# Designing a minibinder for a Bacteroidota Arm DNA-binding domain-containing protein

Target sequence: MKTQNCTFGVIFYLKKQKTTAEGKAPIYARVTADGKCTEISVKRSVAVSGWDAKKGLAKGSCEETAGLNRFLARFKAKIIAPTKNWYCREVR

Starting binder: QRERERERERRLKRRFLRSAIAFFRELLEQGNESVADAMNLFWALESKDPRAARRFAALKTPREKLRAMERALAQ

Here is the predicted structure of the unmutated complex.
């Protein structure tokens, strides 16, 4: 098992228990490091039917979906590379 | 070679702190108050000192935590 070496990740998911009558659920980021995890609201919602849970992004190619997916990509990119570089520096 | 390695480590640490500060500052400006636990986790990655991690976690607000991160970068 190699998950203890340099494990740092960010994934996006929906909190489906907070789904509205219109079928939208808020998006959260799950941040994992060193076997611990936490979550951050990204302050965005999306229709549950329009979410690709395997990829952690919205389905489709319309302008609204593309904009949301660009936002999620920026959210993840701002922190993941510098954090992984710092966190993993001692392993190798 | 050891001096080069320490210099690289300092650069990586500063980039990490700079990125973390910018990330959390933006979230707080958006009114996202759910970030405290994530800030604690990121700080623990930075310091590796259990006492420092406990002191940081004991700060009452995300804004206080952000200021502590900014002070660390300024050193």
């Amino acid at each position: 098992m190699k998950t203890q070496n340099c494990t740092f990740g960010v994934i996006f998911y929906l909190k489906k228990q907070k789904t509205t009558a219109e079928g939208k659920a808020p998006i959260y980021a799950r941040v994992t490091a060193d076997g611990k995890c936490t979550e951050i609201s990204v302050k965005r919602s999306v229709a549950v039917s329009g979410w690709d849970a395997k990829k952690g992004l919205a389905k489709g190619s319309c302008e609204e979906t593309a904009g949301l997916n660009r936002f999620l990509a920026r959210f993840k990119a701002k922190i993941i590379a510098p954090t992984k570089n710092w966190y993993c520096r001692e392993v190798r | 070679q050891r001096e080069r390695e320490r210099e690289r480590e300092r650069r990586l640490k500063r980039r990490f702190l700079r990125s973390a500060i910018a990330f959390f500052r933006e979230l707080l400006e958006q009114g996202n108050e759910s970030v405290a636990d994530a800030m604690n986790l990121f700080w623990a990655l930075e310091s590796k000192d259990p006492r420092a991690a406990r002191r940081f976690a004991a700060l009452k607000t995300p804004r206080e935590k952000l200021r502590a991160m900014e002070r660390a970068l300024a050193q």

All structures and binding changes here come from computational predictions of the interface, not from measurements.

## The binder's helices and connecting loop

Problem: How does L12F/S19A/E26L, in the binder's helix 1, affect predicted binding?

Solution: It is sharply reduced, and the mutant cannot be placed reliably. In the parent, L12 grazes target W86, S19 rests on target P82, and E26 forms a salt bridge with target K78. Leucine cannot keep that bridge, but any of these replacements could be responsible.

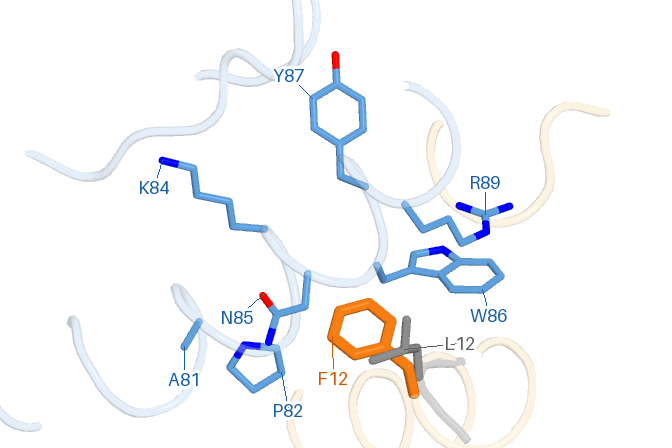
L12F overlaid on the parent's pose near target N85, W86 and R89, with the old side chain gray, the new one orange and the target blue. Only one of the repeated predictions is pictured each time, with dashes for its possible hydrogen bonds; only those that persist from model to model count as bonds in the text.

Problem: What follows from E9M/F23I, also in helix 1?

Solution: Predicted binding is essentially unchanged, so the parent stays. M9 still touches target W86 and R89, without the salt bridge to R89. I23 meets target K78, whereas F23 lies against I40, F75 and I79. The contacts do not explain why these losses are tolerated.

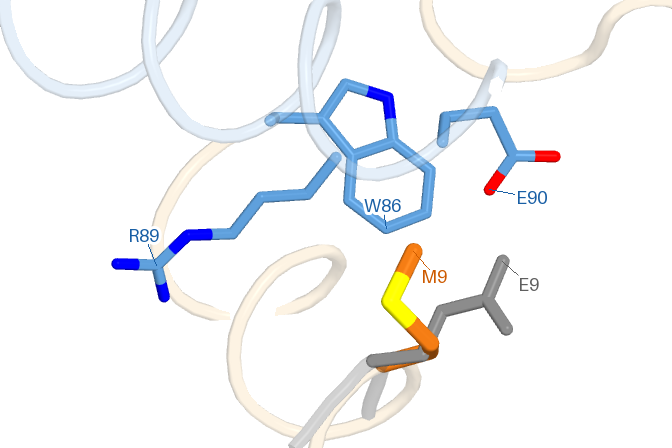
E9M beside target W86 and R89.

Problem: How does R15F/L41A, spanning helices 1 and 2, fare?

Solution: The modelled interface deteriorates severely, leaving no dependable pose. The parent's R15 only brushes target P82, while L41 sits against target A33 and K36. Alanine may be too short to fill that space, though its effect is not isolated.

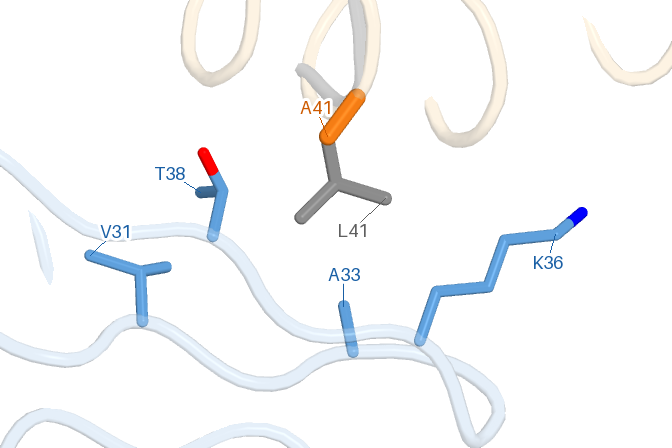
L41A overlaid on the parent's pose near target A33 and K36.

Problem: What does L45E/E46Q do in helix 2?

Solution: It is predicted to weaken binding greatly, and its placement is uncertain. The parent's L45 contacts target A33 and Y87 and makes a backbone hydrogen bond to W86, which E46 hardly reaches. A charge in leucine's largely nonpolar surroundings is the likelier problem.

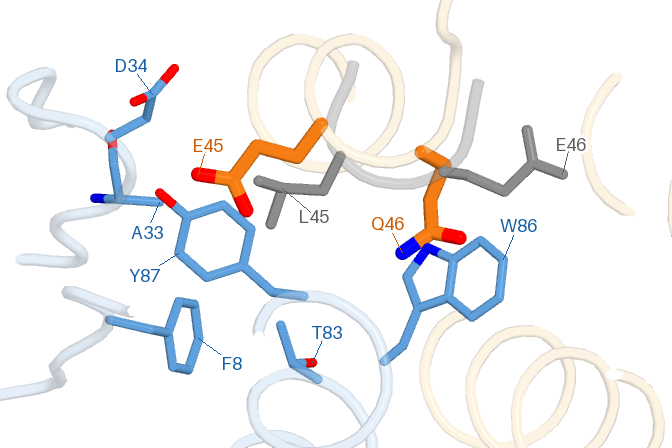
L45E/E46Q overlaid on the parent's pose near target A33, W86 and Y87.

Problem: What happens with E9N/F16H/A38D, across both helices?

Solution: Predicted binding is much reduced, with no trustworthy pose. The replacements remove E9's charge pairing with target R89, make the ring against target T83 and W86 more polar, and put an acid where A38 meets target I40. The latter two plausibly disrupt hydrophobic packing.

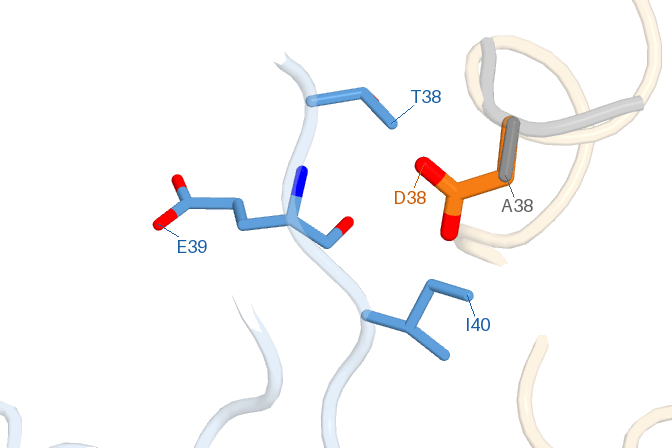
A38D overlaid on the parent's pose near target T38, E39 and I40.

Problem: How does S34P/L45I, in the loop and helix 2, compare with the parent?

Solution: The modelled interface deteriorates, and the binding mode is unclear. Proline lacks the hydrogen-bond donors of S34, which bonds to the backbone of target S41. Isoleucine branches closer to the backbone than leucine and may fit poorly by target A33 and Y87.

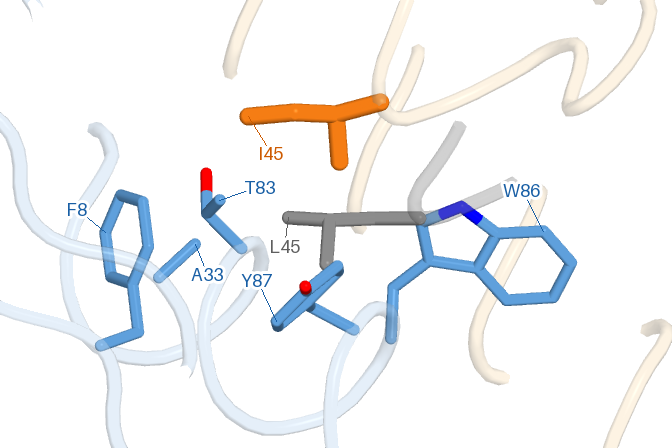
L45I near target A33 and Y87.

## Around target P82, K36 and F75

Problem: What is the effect of S19K/D37G, in helices 1 and 2?

Solution: Predicted binding is greatly improved, and this mutant becomes the parent. K19 reaches target A81 as well as P82, perhaps through its long aliphatic stem. G37, like D37, only skims target T38. Binder F16 and F42 gain contact with target P82, and F23 with target K78, while E9 loses its packing against target R89. The helices may settle better, but neither replacement can be credited alone.

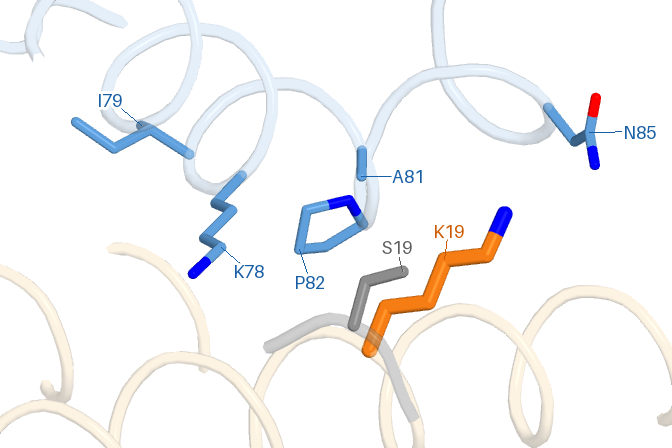
S19K beside target A81 and P82.

Problem: Starting from this parent, what does K19E/L41Y do?

Solution: Predicted binding stays about level, and the parent is kept. E19 leaves target A81 and P82, while Y41 hydrogen-bonds to the backbone of target A33 and touches K36 and Y87. The pose shifts: binder F16 trades target P82 for N85, and F23 trades target F75 for P82. Gains and losses may cancel.

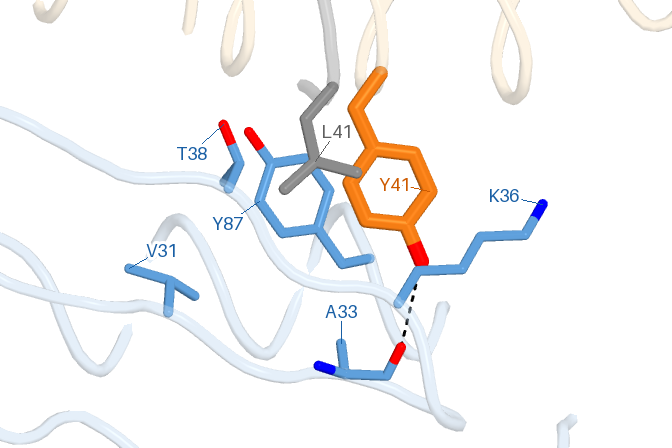
L41Y near target A33, K36 and Y87.

Problem: How does K19L/F23D/N32R, in helix 1 and the loop, fare?

Solution: The modelled interface deteriorates drastically, and no reliable arrangement emerges. F23D puts a charge where a ring covered target I40, F75 and I79, a likely penalty. N32R may also break the hydrogen bond to target S41's backbone and bring positive charge near target K43. K19L's share, beside target P82, is unknown.

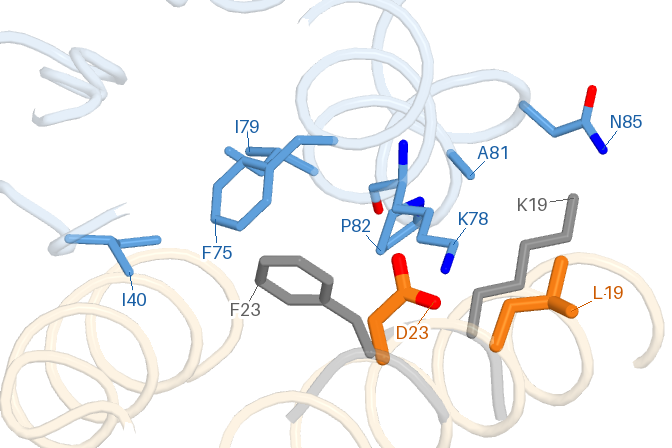
F23D/K19L overlaid on the parent's pose near target I40, F75, I79 and P82.

Problem: What comes of E26Y/L41I, in helices 1 and 2?

Solution: Predicted binding is reduced. Y26 only grazes target K78, so the salt bridge is gone. I41 keeps target K36 but exchanges A33 for C37 and T38, and binder F23 loses target F75. Lost charge pairing and altered packing could both contribute.

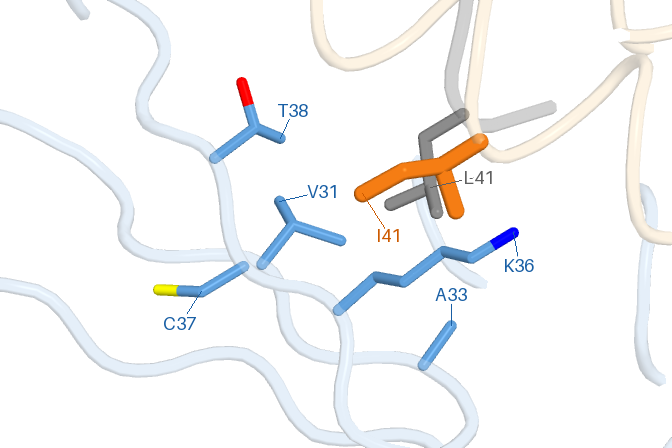
L41I near target A33, K36, C37 and T38.

Problem: What does R8K/F23R do in helix 1?

Solution: It is predicted to weaken binding dramatically, and the mutant has no credible pose. Binder R8 makes no lasting contact, so suspicion falls on R23, which brings a charge to the target's hydrophobic patch, next to positive K78. As with F23D, charge seems unsuitable here.

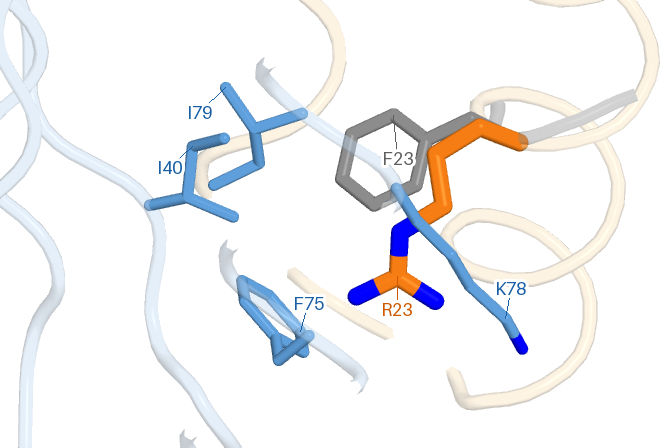
F23R overlaid on the parent's pose near target I40, F75, K78 and I79.

Problem: How does K13R/L27M/A74Q, in helices 1 and 4, compare?

Solution: The modelled interface improves, making this the new parent. R13 skims target W86 as K13 did, M27 keeps L27's contact with target F75, and position 74 stays off the interface. Flexible methionine might fit the ring better, but the contacts do not account for the gain.

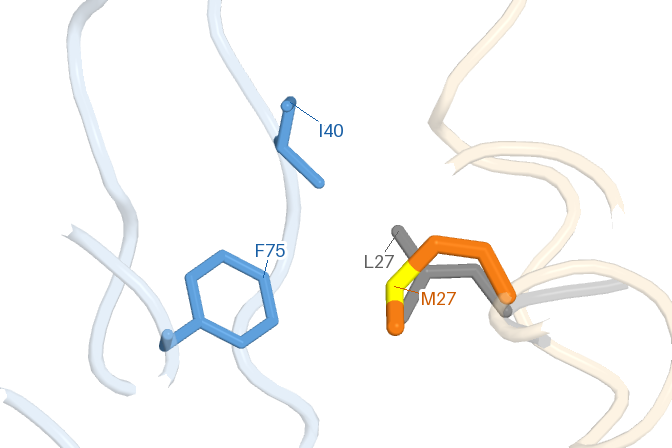
L27M beside target I40 and F75.

## Around target K78 and W86

Problem: What follows from F23M/E26R in helix 1?

Solution: Predicted binding is reduced. M23 retains target I79 but loses I40 and K78. R26 turns the salt bridge with target K78 into a close approach of positive charges. Repulsion is a plausible cause, especially since F23I gives up packing in an earlier mutant without an overall cost.

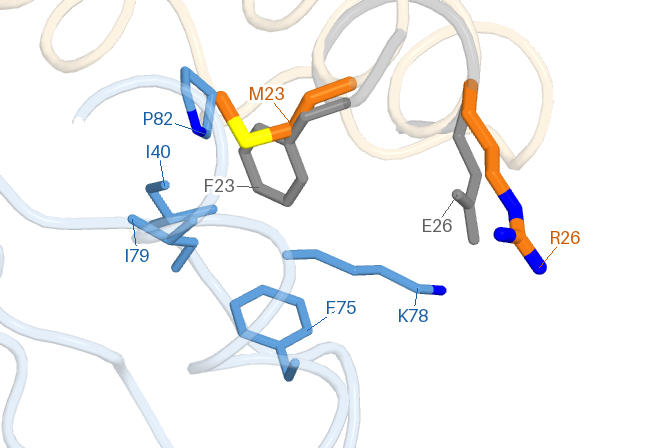
F23M/E26R near target I40, K78 and I79.

Problem: What is the effect of W43F/E46A in helix 2?

Solution: The pair is predicted to strengthen binding and is carried forward. Binder position 43 has no stable target contact before or after, and A46 brushes target W86 just as E46 did. Alanine's preference for helices could help, but no new contact explains the result.

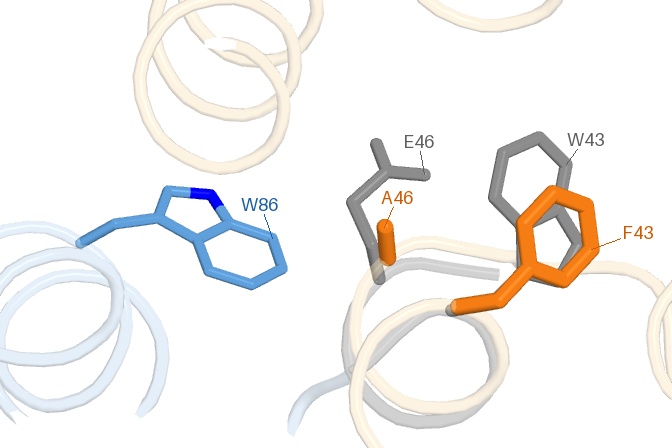
E46A/W43F with target W86.

Problem: What happens with M27F/L45M, in helices 1 and 2?

Solution: The modelled interface deteriorates sharply, so the parent stays. F27 touches target I40 as well as F75, but M45 moves from target A33 to Y87, and binder A20 loses target P82. The ring may displace helix 1, or methionine may fit less well than leucine. An added contact does not guarantee a better fit.

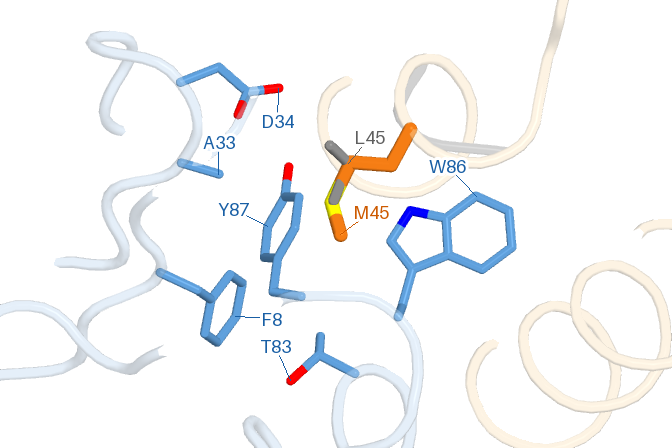
L45M near target A33 and Y87.

Problem: How does L12I/F16L, in helix 1, fare?

Solution: Predicted binding is reduced, and the mutant is dropped. I12 preserves the contact with target W86. L16 also keeps W86 but loses target P82 and T83, and binder L45 loses target A33. Leucine probably cannot span the surface that phenylalanine covers.

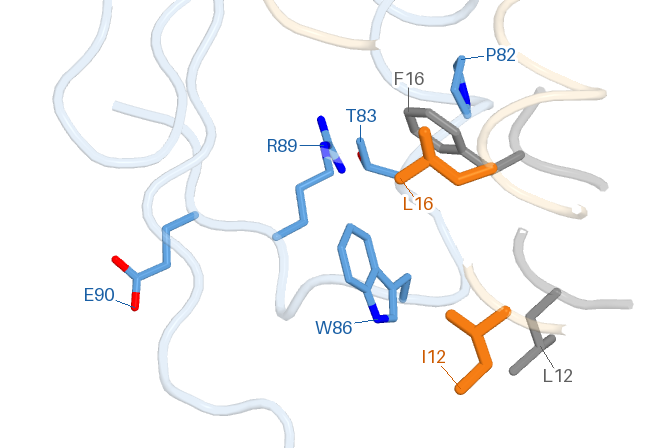
F16L/L12I near target P82, T83 and W86.

## The interface as a whole

The best design carries K13R/S19K/L27M/D37G/W43F/E46A/A74Q. Its modelled interface is confident, and its predicted binding is greatly improved over the start.

Final binder: QRERERERERRLRRRFLRKAIAFFREMLEQGNESVAGAMNLFFALASKDPRAARRFAALKTPREKLRAMERALQQ

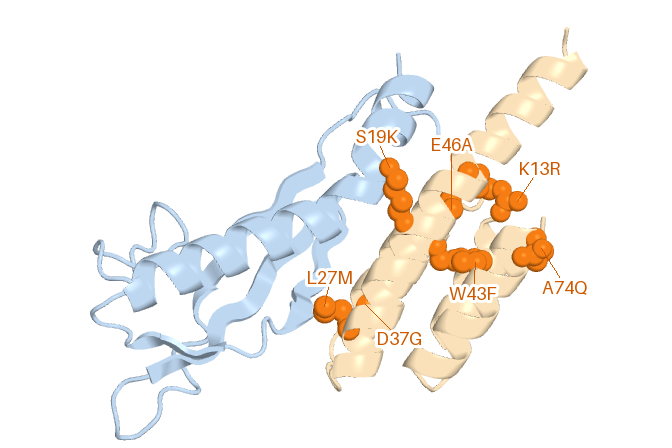
The final complex, with the target pale blue, the binder pale orange and side chains that differ from the start as orange spheres.

Every mutant combines replacements, so single-position preferences are inferences. On helix 1, the predictions favor an aromatic F16 against target P82, T83 and W86, a hydrophobic F23 against target I40 and I79, and an acidic E26 paired with target K78. K19 on target P82 and M27 on target F75 accompany gains, though neither is shown to be essential.

In the loop, they favor keeping polar N32 and S34, which hydrogen-bond to the backbone of target S41. On helix 2, they favor a small A38 against target I40, and leucines at 41 and 45 against target A33, with tyrosine a possible alternative at 41. Binder F42, never replaced, supplies a ring against target F8 and P82.

The predictions argue against charge at binder positions 23, 38 and 45, giving up the acid at 26, proline at 34, and smaller side chains at 16 or 41.